# Mutating a minibinder against UPF0292 protein ENI32_06615

The target is UPF0292 protein ENI32_06615 from Methanomicrobia.

Target sequence: MNGQERLERIQEVLIEIDERLENGAILIVEGKKDRESLLRLGIRDSIMMVSQMPLLDLSEAVYRNTKDVILLTDWDRRGDQIASLISKYLRSMGLIPDCRLRGILRALVKKEIKDVESLDKYVMRLESSIKGWPPTGLSSDYHSTHSHIPELRS

Starting binder sequence: MSEEERERRRILEELKAELEEEIRSPRPDPERLYRLKKRIRRLIRQSKDEEFKRALRSLYVQAMAALYSRFNSREEVAAFFRRMRRQ

In silico complex, binder last:
Amino acid sequence: MNGQERLERIQEVLIEIDERLENGAILIVEGKKDRESLLRLGIRDSIMMVSQMPLLDLSEAVYRNTKDVILLTDWDRRGDQIASLISKYLRSMGLIPDCRLRGILRALVKKEIKDVESLDKYVMRLESSIKGWPPTGLSSDYHSTHSHIPELRS
Amino acid sequence: MSEEERERRRILEELKAELEEEIRSPRPDPERLYRLKKRIRRLIRQSKDEEFKRALRSLYVQAMAALYSRFNSREEVAAFFRRMRRQ
């Protein structure tokens, strides 16, 4: 898979997250820096953080507020353990969280980064490696993204 | 260039212009950005042309960032979407 294909697949995940958050989903990440990375990528702030309360309390608060939960913890042993514990709590309440998107992103970035906090910079590296990016020709830096422009004005 | 390719290029230029207008505005309109984002999503779902969809996804992500940078808190985001659901 080349860098452009990888970026496109990451964008598809971001768009699916946006749609689901718009429809009431909650996204769970580990901490503030993970949340900030996703905000810079354009994810709306419907994000809750493991670091803000005990996992059982977090799971109960999430359960009270939505039927659609997306788990996006880091792609390391600790992130796996956190995702497993939250899943266990939510399933005991009758809600099955989505871990699929975490798995897709893990496969896309697995050799380069292991934490969500680094995702925005990884995306910027992919963008900078693609000739003619961004294809839209917009000149402003969105959330510190880098662009290598030829403008698409024809 | 086919008629369909000309149409797709025209649509992309219209979307770019609308997005640029809002990004540069001293008082961006979040409802306009929201409608733009939804229009782009519909075009992605309807199109079979991969190059067009690729450009649309890039515009979509930029519209996401432009829209959500307008809000200073979770509460503002929630209030906005409650209002948009009534439309």
């Amino acid at each position: 898979m080349n860098g452009q294909e990888r970026l496109e697949r990451i964008q598809e995940v971001l768009i699916e997250i946006d749609e689901r958050l718009e429809n009431g989903a909650i996204l769970i990440v580990e901490g503030k820096k993970d949340r900030e990375s996703l905000l810079r990528l354009g994810i709306r702030d419907s994000i809750m953080m493991v670091s803000q309360m005990p996992l059982l309390d977090l799971s109960e608060a999430v359960y009270r507020n939505t039927k659609d939960v997306i788990l996006l913890t880091d792609w390391d042993r600790r992130g796996d353990q956190i995702a497993s514990l939250i899943s266990k709590y939510l399933r005991s309440m009758g809600l099955i969280p989505d871990c699929r998107l975490r798995g897709i992103l893990r496969a896309l970035v697995k050799k380069e980064i292991k934490d969500v906090e680094s995702l925005d910079k990884y995306v910027m590296r992919l963008e900078s490696s693609i000739k003619g990016w961004p294809p839209t020709g917009l000149s402003s830096d969105y959330h510190s993204t880098h662009s290598h422009i030829p403008e698409l004005r024809s | 260039m086919s008629e369909e390719e000309r149409e797709r290029r025209r649509i992309l230029e219209e979307l770019k212009a609308e997005l640029e207008e809002e990004i540069r505005s001293p008082r961006p309109d979040p409802e306009r950005l929201y409608r733009l984002k939804k229009r782009i999503r519909r075009l992605i779902r309807q199109s079979k042309d991969e190059e067009f969809k690729r450009a649309l996804r890039s515009l979509y992500v930029q519209a996401m960032a432009a829209l959500y940078s307008r809000f200073n808190s979770r509460e503002e985001v929630a209030a906005f979407f409650r209002r948009m659901r009534r439309q």

All structures and outcomes here are computed predictions, untested by experiment.

## Candidate 1: S58→A + Q62→H

In helix 3 of the binder, S58 rests against target W133 and P135, and Q62 against target Y142. The predicted verdict on binding is an improvement, and this becomes the working design.

A58 stays against W133, while H62 touches that ring too and hydrogen-bonds to target E127 and Y142. Histidine probably suits this spot by being both aromatic and polar, although alanine may share the credit.

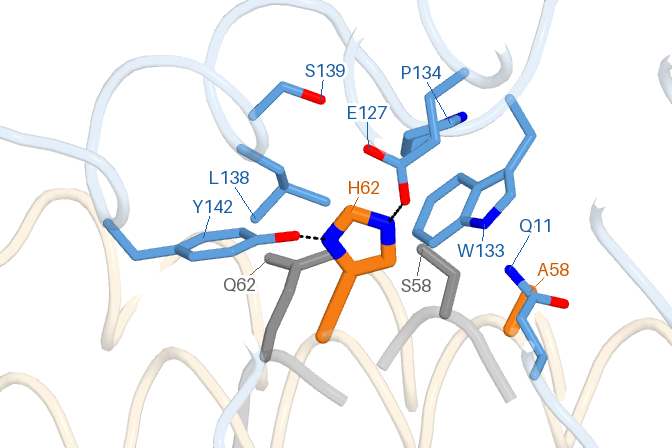
S58→A and Q62→H near target E127, W133 and Y142, with old side chains gray, new ones orange and target residues blue. Throughout, dashed lines are the polar contacts of just the one model drawn; the text goes by what most predictions agree on, which may be fewer bonds.

## Candidate 2: E20→K + S69→D

Binder E20, in helix 1, contacts target L138, and S69, in helix 3, grazes target H148. With these mutations, modelled binding drops, so neither is kept.

K20 still meets L138, and D69 only brushes target I149. The binder shifts, however, separating its I23 from target Y142 and breaking the bond between its H62 and target E127. The cost may lie in these indirect losses.

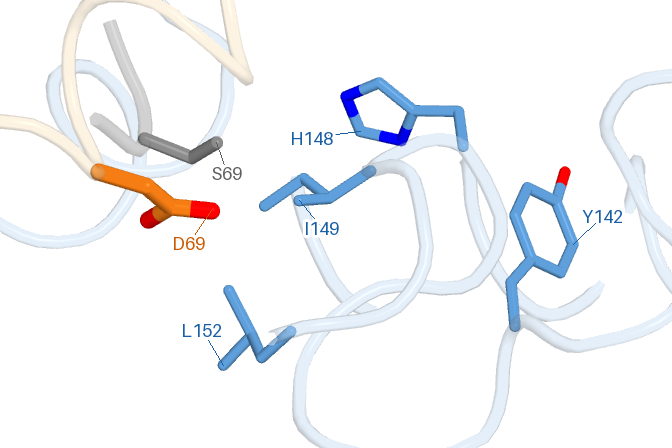
S69→D beside target Y142, H148 and I149.

## Candidate 3: R54→T + A58→T

In binder helix 3, R54 forms a salt bridge with target E8, and A58 touches target W133. The variant brings no predicted gain or loss, and the working design stands.

The threonines hydrogen-bond to target E8 and Q11, respectively, and both touch W133. As the binder moves, its K37 gains a salt bridge to target E22, but its H62 loses the bond to target E127 and its R74 the bridge to target D45. These exchanges plausibly cancel.

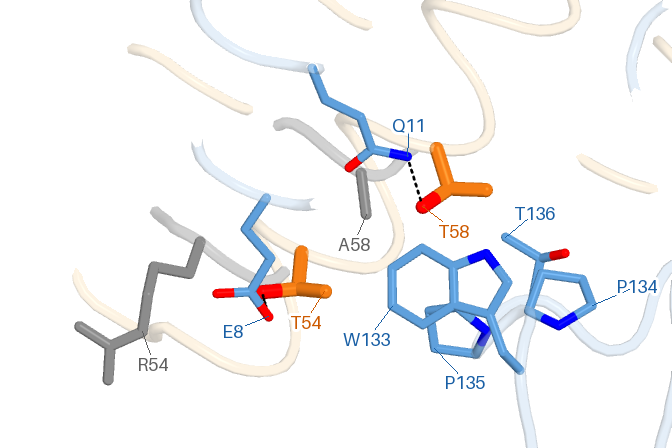
R54→T and A58→T with target E8, Q11 and W133.

## Candidate 4: N72→T

N72, in a binder loop, makes only glancing contact with target P150 and E151. The variant is expected to keep the working design's affinity and is set aside.

The binder shifts, and T72 has no lasting partner, suggesting that the asparagine contributes little.

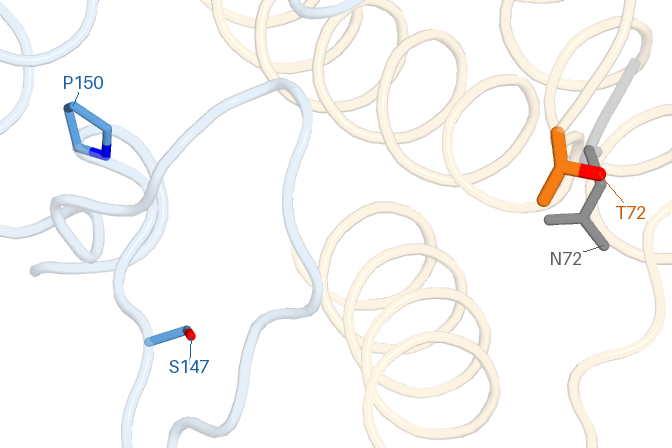
N72→T near target S147 and P150.

## Candidate 5: E20→N + R41→S

Binder E20 touches target L138, while R41, in helix 2, lies against target E19 and forms a salt bridge with target E22. The mutations appear to have no effect on predicted binding and are not retained.

N20 only skims L138, and S41 hydrogen-bonds to E19. A new salt bridge from binder R24 to target D141 may offset the one lost.

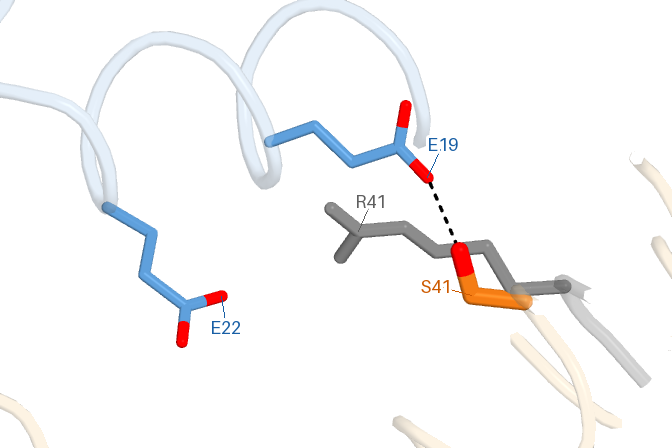
R41→S facing target E19 and E22.

## Candidate 6: K37→R + A66→W

K37, in binder helix 2, pairs with target D18, and A66, in helix 3, just reaches target Y142. The computed verdict is much worse binding, and both mutations are discarded.

R37 bridges target D18 and E22, but W66 merely grazes target D141 and Y142. Binder I23 and V61 lose contact with target Y142 and I15, respectively, and binder H62 loses its bond to target E127. The bulky tryptophan may unsettle its surroundings, although this pair cannot separate the two effects.

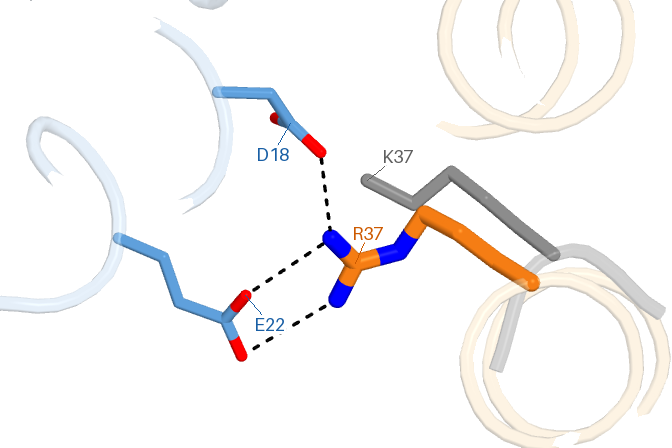
K37→R facing target D18 and E22.

## Candidate 7: R57→K + R82→E

R57, in binder helix 3, lies against target I15 and forms a salt bridge with target E12, whereas R82, in helix 4, has no steady partner. Binding rises in the model, and both mutations enter the working design.

K57 preserves the arginine's contacts and adds a salt bridge to target E8, while E82 remains unengaged. Lysine's fit between the glutamates is the likelier explanation, but the change in overall charge could also matter.

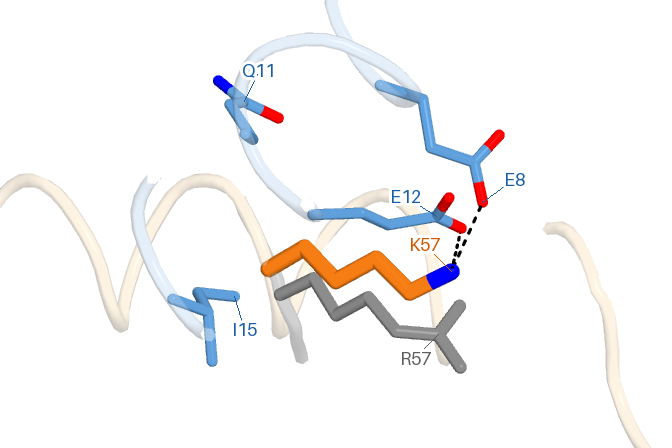
R57→K among target E8, E12 and I15.

## Candidate 8: I23→F + H62→D

I23, in binder helix 1, touches target Y142. Binder H62 hydrogen-bonds to target E127 and now lies against target T136 and L138. The variant is predicted to bind worse and is dropped.

The binder moves, with F23 reaching target Y142 and I149. D62 touches Y142 but makes no bond to E127. Replacing a glutamate's hydrogen-bond partner with another acid is a likely cause, though phenylalanine may contribute.

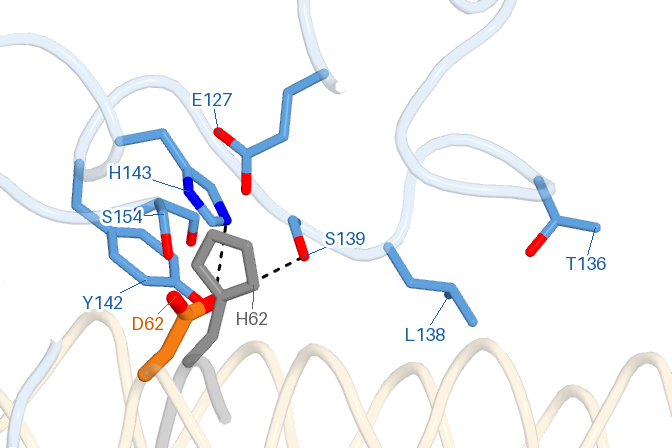
H62→D near target E127, T136, L138 and Y142.

## Candidate 9: S69→Q

Binder S69 has no persistent target contact in the working design. The variant is expected to retain the same affinity, so serine stays.

The longer glutamine reaches target T145, and binder L59 meets target T136 as the binder shifts. Added contact at these sites seems to be worth little.

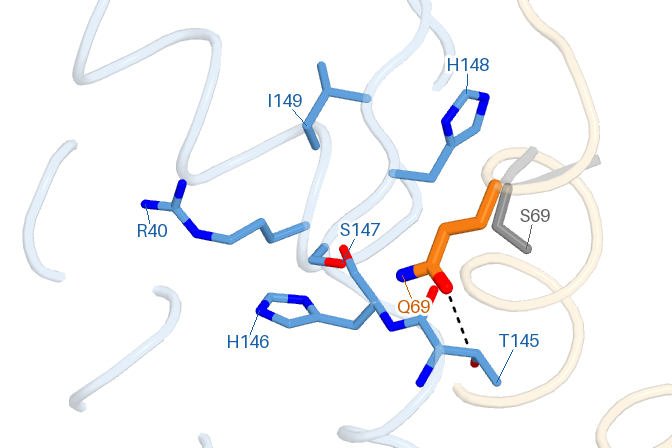
S69→Q near target T145, H146 and H148.

## Candidate 10: E75→D

E75, in binder helix 4, does not steadily engage the target. The mutation appears to leave modelled binding unchanged and is not adopted.

D75 is equally unengaged, although the binder shifts and its R54 meets target W133. A neutral result fits a change that preserves charge outside the main contacts.

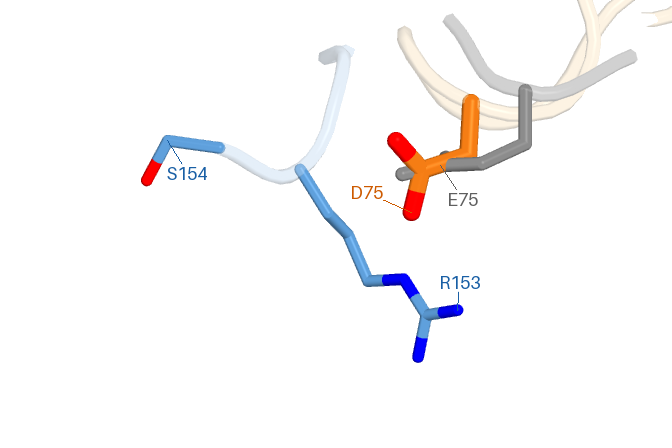
E75→D with target R153 and S154.

## Candidate 11: L59→A

L59, in binder helix 3, leans on target P135. The predicted verdict is steady binding, and the working design keeps leucine.

A59 touches target W133 instead, while binder H62 and A66 settle against target S139 and Y142, respectively. These adjustments may compensate for the lost bulk.

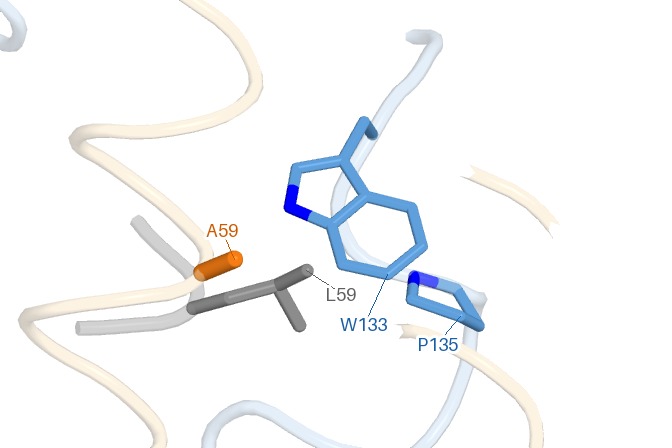
L59→A beside target W133 and P135.

## Candidate 12: I23→R + Y34→W

Binder I23 contacts target Y142, and Y34, in helix 2, both touches and hydrogen-bonds to target E22. Computed binding holds steady, and neither mutation is carried forward.

The binder shifts and R23 finds no stable partner, so the isoleucine's contact seems dispensable. W34 keeps the bond to E22, consistent with an indole NH replacing a hydroxyl as donor.

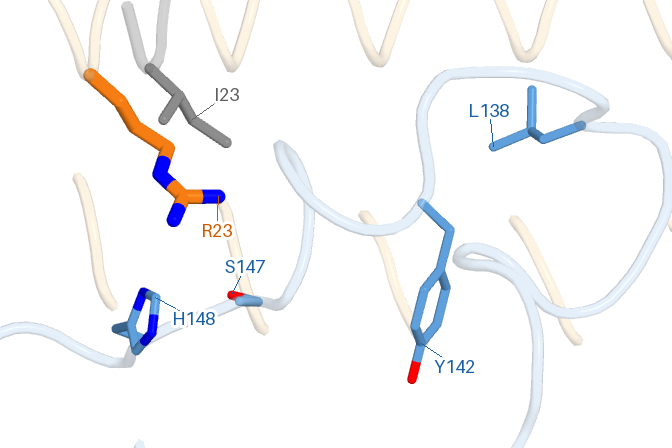
I23→R near target L138, Y142 and H148.

## Candidate 13: L19→Y + A55→L

L19, in binder helix 1, lacks a regular target contact, and A55, in helix 3, brushes target W133 and P135. The variant offers neither gain nor loss in predicted binding and is set aside.

Y19 reaches target L138, but L55 engages no more than alanine does. The binder moves and its R54 loses the salt bridge to target E8, perhaps cancelling any benefit.

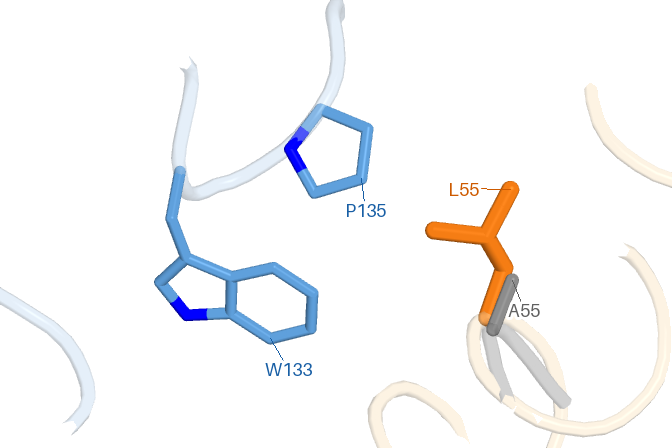
A55→L beside target W133 and P135.

## Candidate 14: I23→L + K37→R

Binder I23 rests against target Y142, and binder K37 now bridges target D18 and E22. The variant is expected to match the affinity of the working design, which stays in place.

L23 and R37 reproduce those contacts, as conservative substitutions often do. Arginine's tolerance here points to A66→W as the main problem in candidate 6, although the backgrounds differ.

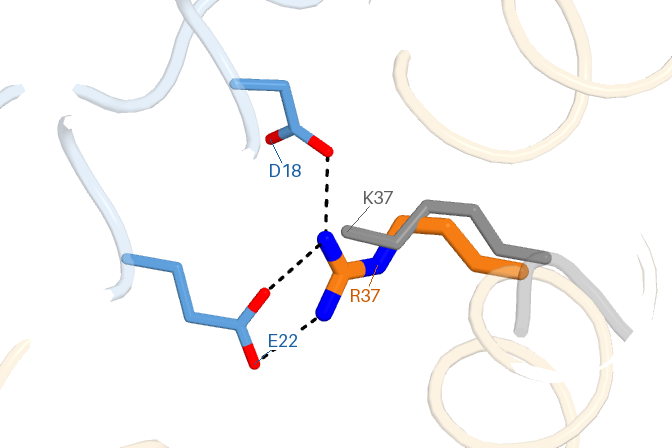
K37→R alongside target D18 and E22.

## Candidate 15: M64→A

M64, in binder helix 3, sits against target L14, D18, G42 and I43. The mutation appears to improve predicted binding and joins the working design.

A64 touches only G42, but binder Y68, a helical turn away, now reaches D18 and I43. Binder R54 also gains contact with target W133, while binder Y34 releases target E22. As the sole mutation, alanine earns the credit, probably because it makes room for Y68 to settle against the target.

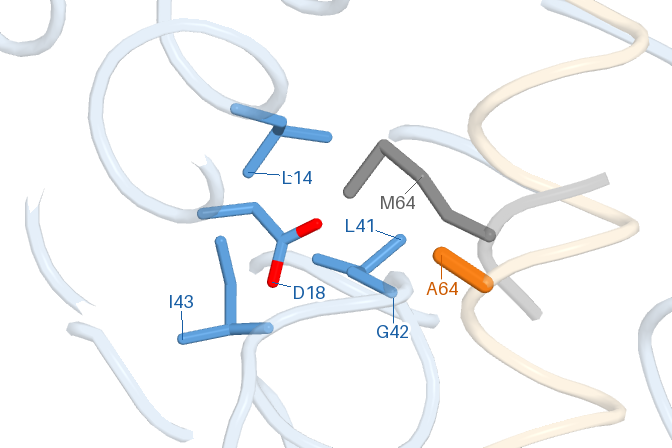
M64→A among target L14, D18, G42 and I43.

## Candidate 16: H62→F + F81→M

Binder H62 hydrogen-bonds to target E127, and F81, in helix 4, lies against target E22 and R44. The predicted verdict is weaker binding, so both mutations are rejected.

F62 touches target P134 and L138 but cannot hydrogen-bond to E127, and M81 retains only R44. Together with candidate 8, this suggests that neither a plain ring nor an acid replaces histidine, though each comes with a second mutation.

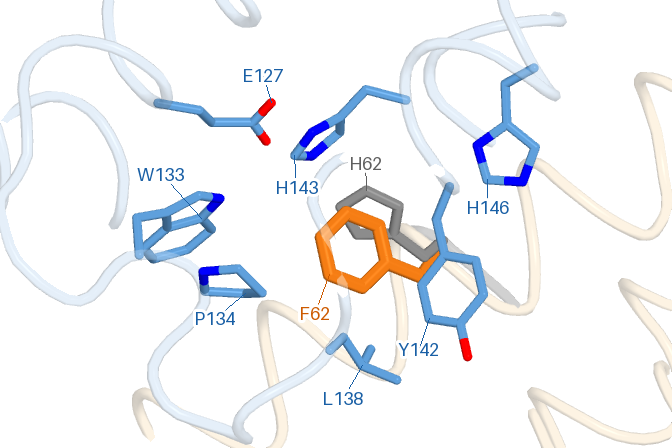
H62→F near target E127, P134 and L138.

## The resulting design

The best design is candidate 15, which carries R57→K + S58→A + Q62→H + M64→A + R82→E. It is predicted to bind far better than the start, and its interface is modelled with confidence.

Final binder sequence: MSEEERERRRILEELKAELEEEIRSPRPDPERLYRLKKRIRRLIRQSKDEEFKRALKALYVHAAAALYSRFNSREEVAAFFERMRRQ

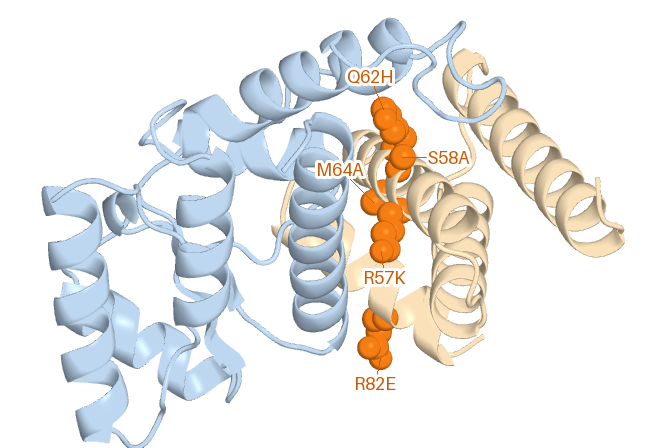
The final complex, with the target pale blue, the binder pale orange and side chains that differ from the start as orange spheres.

## What this target wants from a binder

The predictions favor an interface built on binder helix 3, with positive side chains facing the target's acidic helix. Binder R54 pairs with target E8, and K57 with target E8 and E12. From helix 2, binder K37, K38, R41 and R45 cover target D18, E19 and E22. Binder Y60 and V61 supply nonpolar contact with target I15 and L14, while binder Y68 and F81 set aromatic rings against target R44.

Near target W133 and E127, the favored combination is a small residue at binder position 58 and a hydrogen-bonding ring, histidine, at 62. The bond to E127 is missing in every candidate that fares worse, though also in one that holds level. The clearest single preference is for a small side chain at binder position 64, where alanine outperforms methionine despite touching less.

The predictions argue against aspartate or phenylalanine at binder position 62, tryptophan at 66, and E20→K + S69→D, all on the evidence of paired mutations. They show no gain from the larger side chains tried at binder positions 19, 55 and 69, and favor a close fit along helix 3 over added bulk.